# Side-chain replacements in a minibinder against a YbaK domain protein

The target was a YbaK/aminoacyl-tRNA synthetase-associated domain-containing protein from the Patescibacteria group.

Target sequence: MSVSKKVLAYLDGKKVKYEVVPHRKVFTAYDLAQTLGEELNKIAKTLLVKVELPELKKSGKYYVVAVPASYRVDPAKIKKQLKAARVELAPERVFKQLGIEPGALSPFAGMHQLELLLDKTLLRTKKAIVRAGSLTESLRVAVKDLHKMEKAKVGVFGGKVAGLKLQVKVQKAKRKRGSGKGKKKGRKGKR

Starting binder sequence: MSEDEKEDKKSLKRFIKIAKEELSPKQYKKFKKMMKKAKGKSARTKIYLILEFLDFNGVDIFYL

Backbone model:
């Protein structure tokens, strides 16, 4: 399955350069980084959040949030930056309303008439790898182009991940072999 | 069942186990509600819902 034609048309219409990066099926940025030989901080991850403002209690507004994959989206930081009353993960019904399959969310929020919250640490990366509706193809785009095309709000929206604890747990599950994962049969072993 | 689907189901079980082990009781209650609403969805769709939920709730899973 290739990158969404709708995403590519959006980028072409904005005259933004991109590179299609083919890879094996992966679900995590850790596996993508290993597969591509890339640093985790050069991969962006995205999340759809509902932000409730004090004066508009319960009506809420939806944002796409992009952070380096080495970070996690931090609701408390979003709350502070936007002076929000509450920040929540967007419910699945909103994805349906927007016509977005889970896992297909990209940082190109303008496609859905949404705003992008861009973590400032991602701007330290010249080009980032982003998901755009495919498990086997990603896009590489200049982060400055993403910032400009989306007129993104730049701020502190993520927290650095201590990482090691989860990596150890993933390693343990991998050693059980055949239990998870599907495994890397063949590959899991390693590449 | 295709090999691809078999891989997805194995990954789904792994991510559910991580959720059970890493989420607080309050967070896990919310997680279970989300999974109930996701009945009938493919394993792949469930994986993405879980990965987003885990990341948002401070479980460092490094999803895409």
């Amino acid at each position: 399955m290739s990158v969404s034609k709708k995403v590519l048309a959006y980028l072409d219409g904005k005259k933004v350069k991109y590179e299609v990066v083919p890879h094996r099926k992966v679900f995590t940025a850790y596996d993508l980084a290993q597969t591509l030989g890339e640093e985790l901080n050069k991969i962006a991850k995205t999340l759809l959040v509902k932000v409730e403002l004090p004066e508009l209690k319960k009506s809420g507004k939806y944002y796409v949030v992009a952070v380096p994959a080495s970070y996690r989206v931090d609701p408390a930081k979003i709350k502070k930056q936007l002076k929000a009353a509450r920040v929540e993960l967007a419910p699945e019904r909103v994805f349906k309303q927007l016509g977005i399959e889970p896992g297909a969310l990209s940082p190109f929020a303008g496609m859905h008439q949404l705003e992008l919250l861009l973590d400032k640490t991602l701007l330290r990366t010249k080009k980032a790898i982003v998901r755009a509706g495919s498990l086997t193809e990603s896009l590489r785009v200049a982060v400055k182009d993403l910032h400009k095309m989306e007129k993104a709000k730049v701020g502190v929206f993520g927290g650095k991940v201590a990482g090691l604890k989860l990596q150890v747990k993933v390693q343990k599950a991998k050693r059980k072999r055949g239990s998870g994962k599907g495994k890397k049969k063949g590959r899991k072993g390693k590449r | 069942m295709s090999e691809d689907e078999k891989e997805d189901k194995k990954s789904l079980k792994r991510f559910i186990k991580i959720a059970k082990e890493e989420l607080s009781p309050k967070q896990y209650k919310k997680f279970k509600k989300m999974m109930k609403k996701a009945k009938g969805k493919s394993a792949r769709t469930k994986i993405y819902l879980i990965l987003e939920f885990l990341d948002f709730n401070g479980v460092d899973i490094f999803y895409l």

All structures and binding changes described here were predicted by computer, and none was measured in the laboratory.

## 1. p.Glu22Arg and p.Phe56Tyr

In the starting binder, Glu22 in helix 1 formed a salt bridge with the target's Lys169, while Phe56 in helix 3 rested against the target's Pro75, Glu88 and Leu89. Replacing them with arginine and tyrosine left predicted binding about the same, so the starting design was kept.

Arg22 found no stable partner. Tyr56 preserved the ring's contacts, reached the target's Leu47 and hydrogen-bonded to the backbone of its Val87 and Leu89. Either these gains offset the lost salt bridge or neither change mattered much.

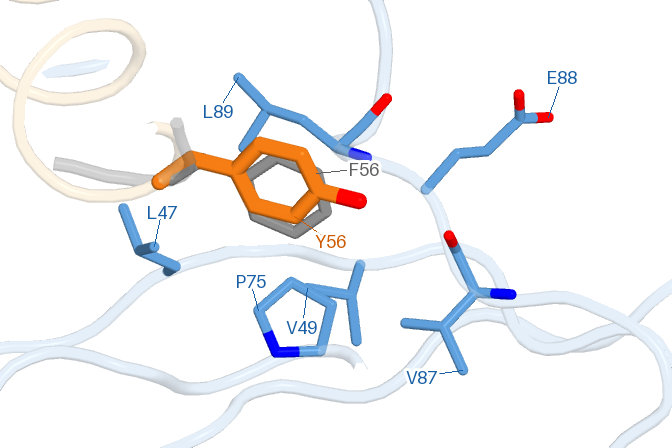
The p.Phe56Tyr replacement near the target's Leu47, Pro75, Val87 and Leu89, with the old side chain gray, the new one orange and target residues blue. Throughout, dashed lines are the polar contacts of just the one model drawn; some don't hold up in repeat predictions, and the text doesn't count them.

## 2. p.Asp4Ser and p.Thr45Ala

The binder's Asp4, in helix 1, paired with the target's Lys25, and its Thr45, in helix 3, lay against the target's Pro102. With serine and alanine in their places, no appreciable change in affinity was expected, and neither was retained.

Ser4 hydrogen-bonded to Lys25, and Ala45 still met Pro102. The binder's Glu7 and Asp8 also paired with that lysine, which may have made the charge at position 4 dispensable.

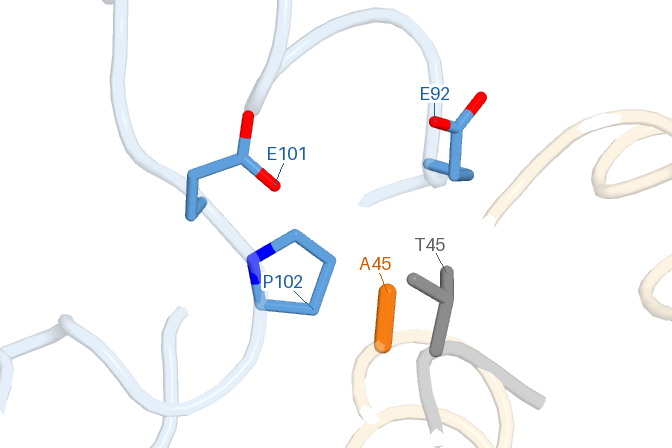
The p.Thr45Ala replacement with the target's Glu92, Glu101 and Pro102.

## 3. p.Ile47Phe

Ile47, in the binder's helix 3, made a hydrophobic contact with the target's Phe27. Its replacement with phenylalanine was predicted to impair binding and was discarded.

The variant could not be placed on the target with confidence, so its contacts offered no explanation. A rigid aromatic ring may simply have fitted poorly in the space isoleucine had occupied.

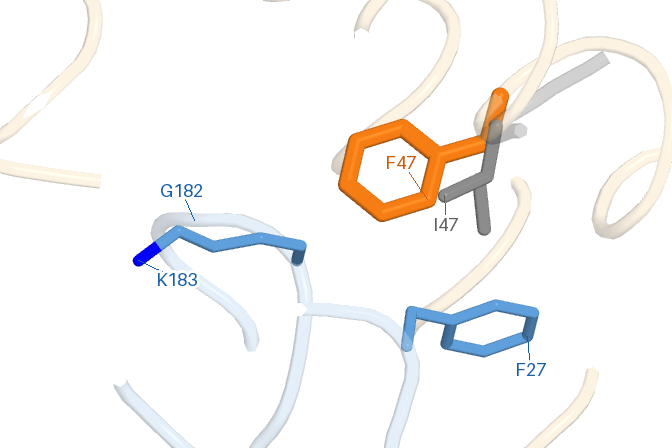
The p.Ile47Phe replacement, shown with the target's Phe27, Gly182 and Lys183.

## 4. p.Glu22Gln and p.Leu64Gln

This trial put glutamine at both Glu22, the binder's partner for the target's Lys169, and Leu64, its C-terminal residue, which touched the target's Phe27, Thr28, Ala29 and Leu32. The result was a large predicted gain, and this became the best design so far.

Gln22 had no lasting contact, and Gln64 only grazed the target's Thr28, Tyr30 and Asp31. The binder shifted, bringing its Leu51 and Ile61 against the target's Thr28 and taking its Tyr48 away from the target's Phe27. Giving up the terminal leucine's contacts may have let the binder settle better overall, although neither replacement was tested alone.

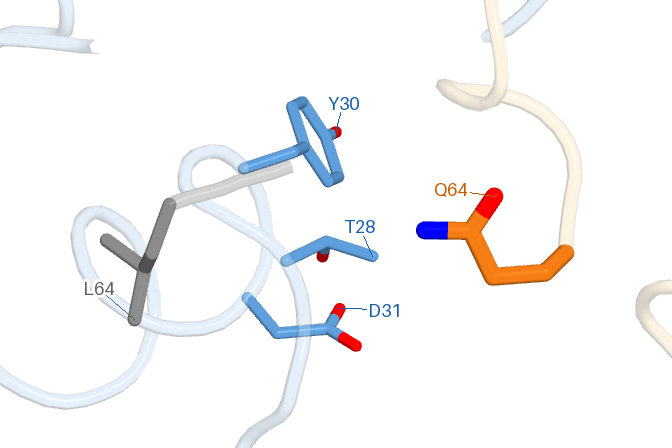
The p.Leu64Gln replacement near the target's Thr28, Tyr30 and Asp31, with the old binder laid onto the new pose.

## 5. p.Glu52Val and p.Gln64Lys

The binder's Glu52, in helix 3, lay against the target's Leu47 and Leu89, and its Gln64 lightly brushed the target's Thr28, Tyr30 and Asp31. With valine at 52 and lysine at 64, the design was expected to be a much weaker binder, so both glutamines from trial 4 stayed and Glu52 was kept.

Val52 still touched both leucines, whereas Lys64 had no consistent partner. The binder's Tyr48 left the target's Leu135 and met its Phe95. Valine is short, branched near the backbone and a poor helix former, which could have contributed, but the contacts did not account for so large a loss.

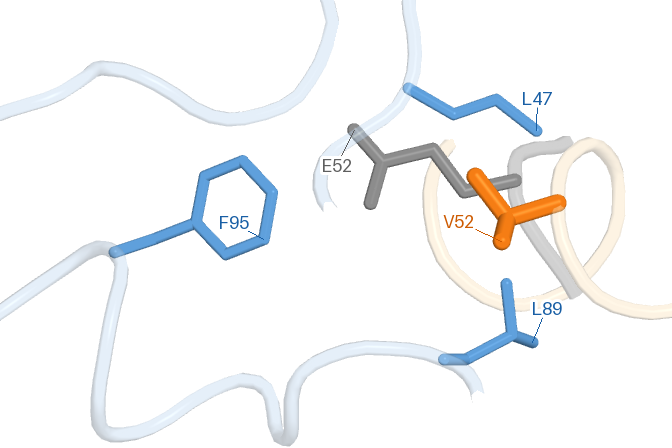
The p.Glu52Val replacement among the target's Leu47, Leu89 and Phe95.

## 6. p.Tyr48Gly and p.Ile61Val

Tyr48, in the binder's helix 3, covered the target's Pro102, Gly103 and Leu135, while Ile61, in the binder's tail, touched the target's Thr28. Trimming them to glycine and valine was predicted to improve binding, and both were carried into the new best design so far.

Gly48 only skimmed Pro102 and Gly103, and Val61 hardly reached Thr28. However, the binder's Thr45 gained a hydrogen bond to the target's Glu101, and its Leu49 gained contact with Pro102. Removing the bulky ring plausibly let helix 3 sit more snugly against this target loop, though the valine's share could not be separated.

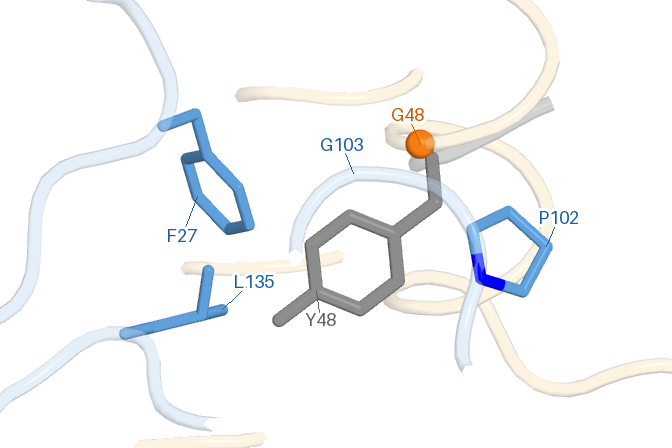
The p.Tyr48Gly replacement with the target's Phe27, Pro102, Gly103 and Leu135.

## 7. p.Asp4Glu and p.Glu52Met

The binder's Asp4 still formed its salt bridge with the target's Lys25. Its Glu52 now touched the target's Leu47, Leu89 and Phe95 and hydrogen-bonded to the backbone of Gly103. Glutamate at 4 with methionine at 52 made little predicted difference and was not adopted.

Glu4 scarcely met Lys25. Met52 kept the hydrophobic contacts and extended to the target's Pro102 and Leu105, but lost the hydrogen bond. The extra packing may have roughly compensated for the lost polar interactions.

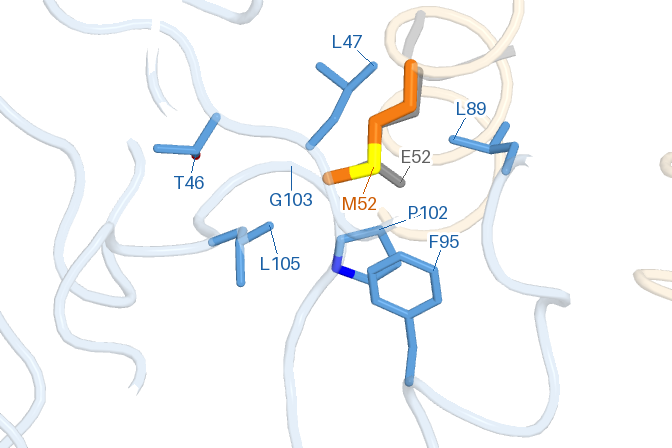
The p.Glu52Met replacement amid the target's Leu47, Leu89, Phe95, Pro102 and Leu105.

## 8. p.Arg44Phe and p.Glu52Asp

Arg44, in the binder's helix 3, leaned on the target's Leu135 and sat near the like charge of its Lys25. It became phenylalanine, while Glu52, with its hydrogen bond to the target's Gly103, was shortened to aspartate. Affinity was expected to stay about level, and the best design so far stood.

Phe44 touched the target's Phe27, Glu101 and Leu135. Asp52 kept Leu47 and Leu89 but no longer reached Phe95 or Gly103. Opposing effects may have cancelled, or the Gly103 bond may have been worth little.

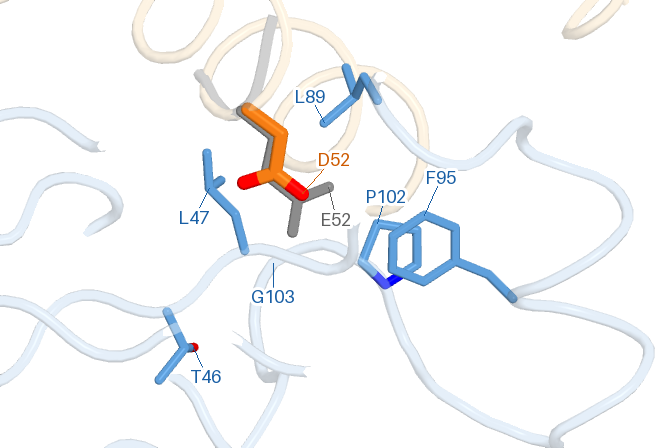
The p.Glu52Asp replacement with the target's Leu47, Leu89, Phe95 and Gly103.

## 9. p.Asp8His and p.Ser11Pro

In the binder's helix 1, Asp8 paired with the target's Lys25 and Ser11 touched its Phe27. Histidine and proline at these positions brought neither a clear predicted gain nor a loss, and were set aside.

His8 hydrogen-bonded to Lys25, and both new residues met Phe27, while the binder's Asp4 lost its salt bridge. This patch seemed tolerant, although proline usually destabilizes a helix, a cost that a binding prediction may not capture.

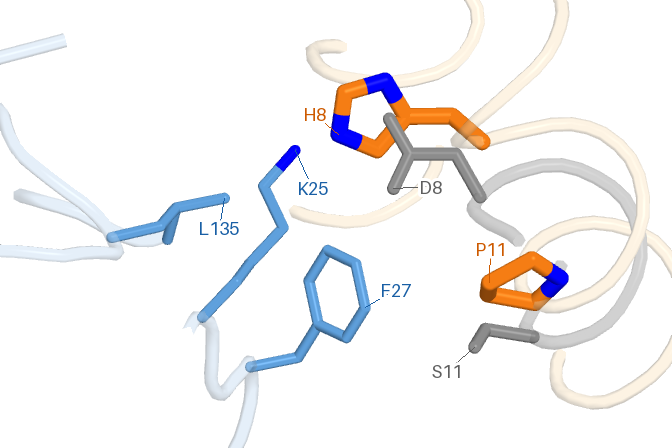
The p.Asp8His and p.Ser11Pro replacements near the target's Lys25, Phe27 and Leu135.

## 10. p.Glu52Leu and p.Phe56Met

Here leucine replaced the binder's Glu52, which lay among the target's Leu47, Leu89 and Phe95. Methionine replaced its Phe56, whose ring nestled among the target's Leu47, Val49, Pro75, Val87, Glu88 and Leu89. The pair was expected to reduce affinity sharply and was dropped.

The binder moved, leaving Leu52 touching only Phe95 and Met56 only Leu89. Since methionine at 52 had been tolerated, hydrophobicity there was unlikely to be the whole problem. Losing the broad ring at 56 was a plausible cause, as was leucine's branched shape.

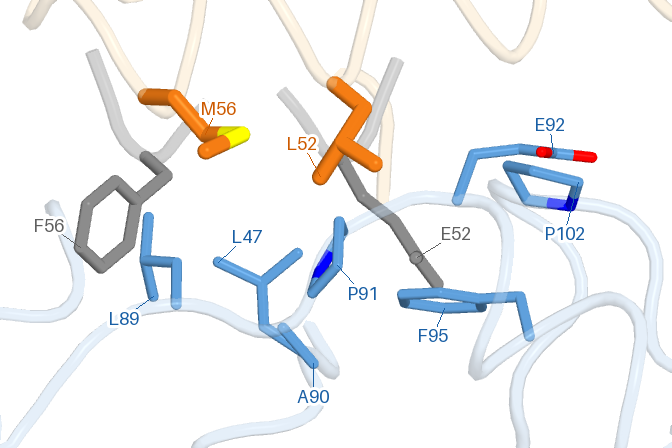
The p.Phe56Met and p.Glu52Leu replacements with the target's Leu47, Leu89 and Phe95.

## 11. p.Arg44Lys

The binder's Arg44, beside the target's Leu135 and Lys25, was replaced by lysine. Predicted binding was essentially unchanged, and arginine stayed.

Lys44 kept the Leu135 contact. The binder's Glu7 lost its salt bridge to Lys25, and its Glu52 lost the bond to the target's Gly103, suggesting that neither interaction was critical.

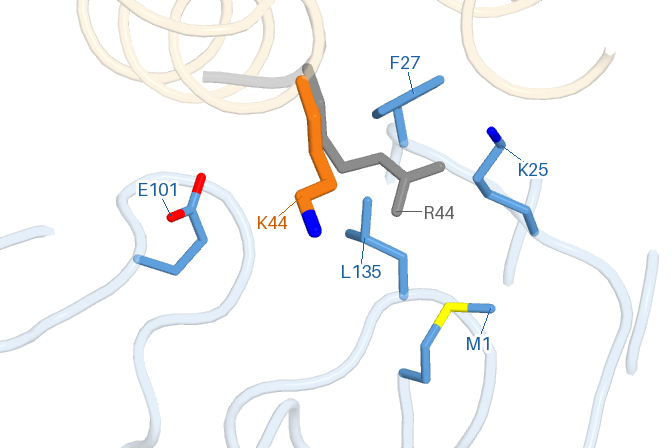
The p.Arg44Lys replacement near the target's Lys25, Phe27 and Leu135.

## 12. p.Glu52Gln

The binder's Glu52, lying against the target's Leu47, Leu89 and Phe95 and bonded to the Gly103 backbone, was exchanged for its neutral amide. This replacement was expected to enhance affinity and joined the best design so far.

Gln52 kept the hydrophobic contacts but hydrogen-bonded instead to the backbone of the target's Thr46 and Leu48. Nearby, the binder's Leu49 gained contact with Phe95. An amide can donate hydrogen bonds, which a charged carboxylate cannot, and is less costly to bury among nonpolar residues. Methionine had also removed the charge without a predicted gain, so the new backbone bonds probably mattered.

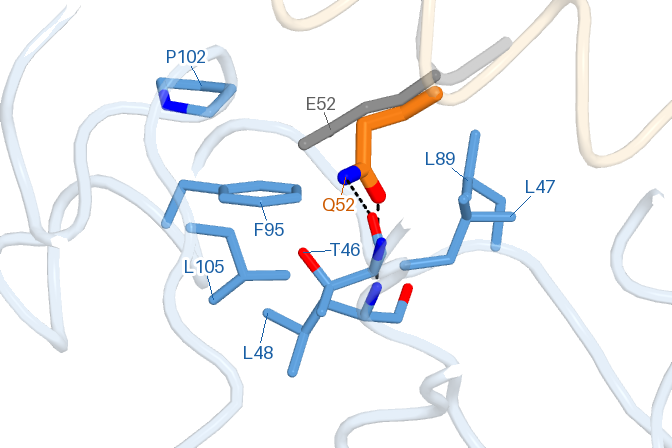
The p.Glu52Gln replacement with the target's Thr46, Leu47, Leu48, Leu89 and Phe95.

## 13. p.Arg44Gln and p.Leu51Asn

The binder's Arg44 now touched the target's Met1 as well as Leu135, still close to Lys25. Leu51, also in helix 3, rested on the target's Phe27 and Thr28. Glutamine and asparagine in their places were predicted to bind about as well, and were not kept.

Gln44 hydrogen-bonded to Lys25, and Asn51 to the Phe27 backbone. These bonds may have balanced the loss of leucine's packing and of the binder's Glu7 salt bridge.

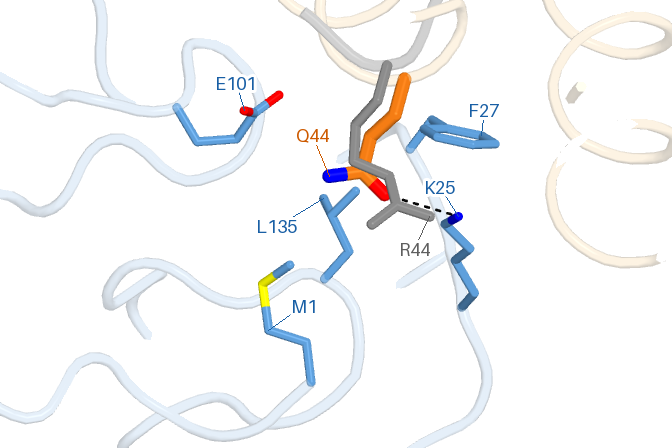
The p.Arg44Gln replacement with the target's Met1, Lys25 and Leu135.

## 14. p.Lys37Asn and p.Tyr63Leu

Lys37, in the binder's helix 2, only brushed the target's Glu92, and Tyr63 in the tail had no persistent target contact. Replacing them with asparagine and leucine was neutral in the prediction, so the best design so far was unchanged.

Asn37 lay against Glu92, and Leu63 remained unengaged. The binder's Asp60 and Phe62 lost contact with the target's Val161 and Gln167, respectively, suggesting that these tail contacts contributed little.

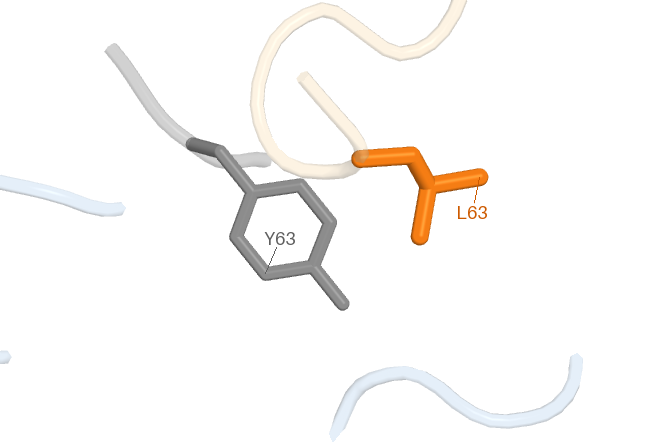
The p.Tyr63Leu replacement, with the old binder laid onto the new pose and no target residue close enough to draw.

## 15. p.Arg14Lys and p.Arg44Gln

Arg14, in the binder's helix 1, had no regular target partner, whereas Arg44 touched the target's Met1 and Leu135. With lysine at 14 and glutamine at 44, expected affinity was similar, and both arginines were retained.

Lys14 was likewise unengaged. Gln44 again hydrogen-bonded to the target's Lys25 and also touched Phe27 and Leu135. Relieving the like-charge pairing with Lys25 apparently offered no net benefit, perhaps because the binder's Glu7 lost its salt bridge at the same time.

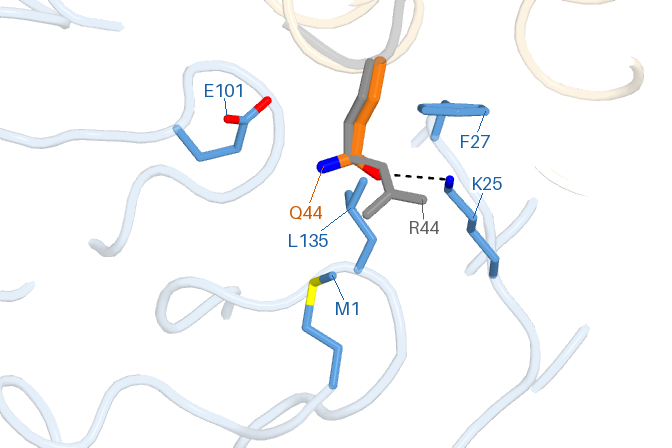
The p.Arg44Gln replacement beside the target's Lys25, Phe27 and Leu135.

## 16. p.Asp8Glu and p.Arg44His

The binder's Asp8, paired with the target's Lys25, became glutamate, and its Arg44, against the target's Met1 and Leu135, became histidine. Predicted binding again held roughly steady, and neither replacement was adopted.

Glu8 preserved the salt bridge, and His44 touched the target's Phe27 and Leu135. Every residue tried at position 44 reached Leu135, which may explain why such different side chains were tolerated.

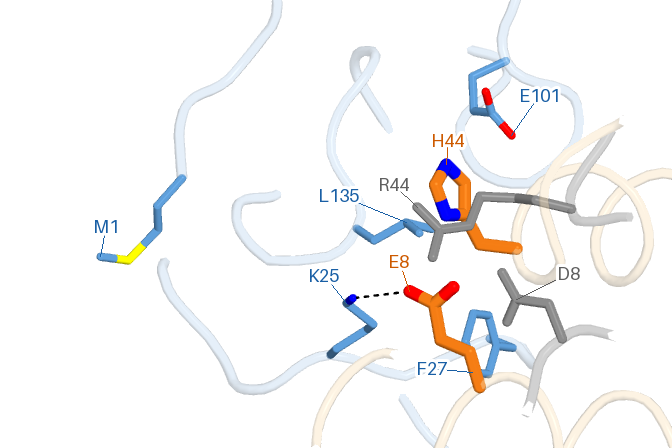
The p.Arg44His and p.Asp8Glu replacements near the target's Lys25, Phe27 and Leu135.

## The best design and what the predictions favor

The best design overall came from trial 12 and carried p.Glu22Gln, p.Tyr48Gly, p.Glu52Gln, p.Ile61Val and p.Leu64Gln. It was expected to be a much stronger binder than the starting design, with a confidently modelled interface.

Final binder sequence: MSEDEKEDKKSLKRFIKIAKEQLSPKQYKKFKKMMKKAKGKSARTKIGLILQFLDFNGVDVFYQ

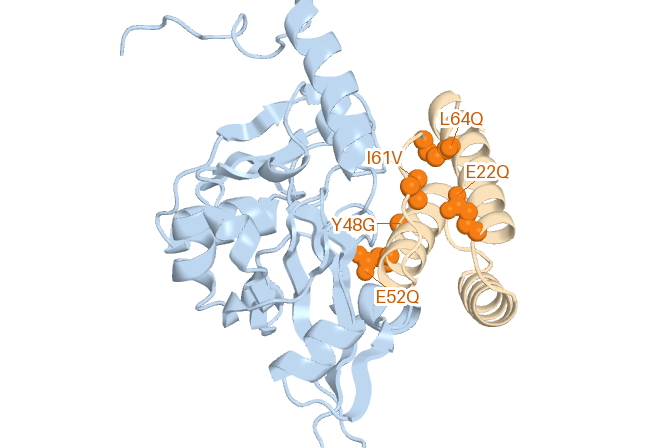
The whole final complex, with the target pale blue, the binder pale orange and the side chains that differ from the start as orange spheres.

The predictions favor an interface carried by the binder's helix 3. Its Gln52 bonded to the backbone of the target's Thr46 and Leu48 while lying among Leu47, Leu89 and Phe95, so a long, neutral hydrogen-bond donor suits that position. An aromatic ring, phenylalanine or tyrosine, suits position 56, next to the target's Pro75 and Leu89. The binder's Leu49 and Phe53 added hydrophobic contacts and its Asp55 paired with the target's Lys45, though none of these was varied.

Less bulk was favored at binder positions 48 and 61, changed together, as was glutamine at both 22 and 64. Acidic residues in helix 1 complemented the target's Lys25, but they and position 44 tolerated replacement. The predictions argue against phenylalanine in place of the binder's Ile47, beside the target's Phe27, and strongly against pairing Val52 with Lys64 or Leu52 with Met56.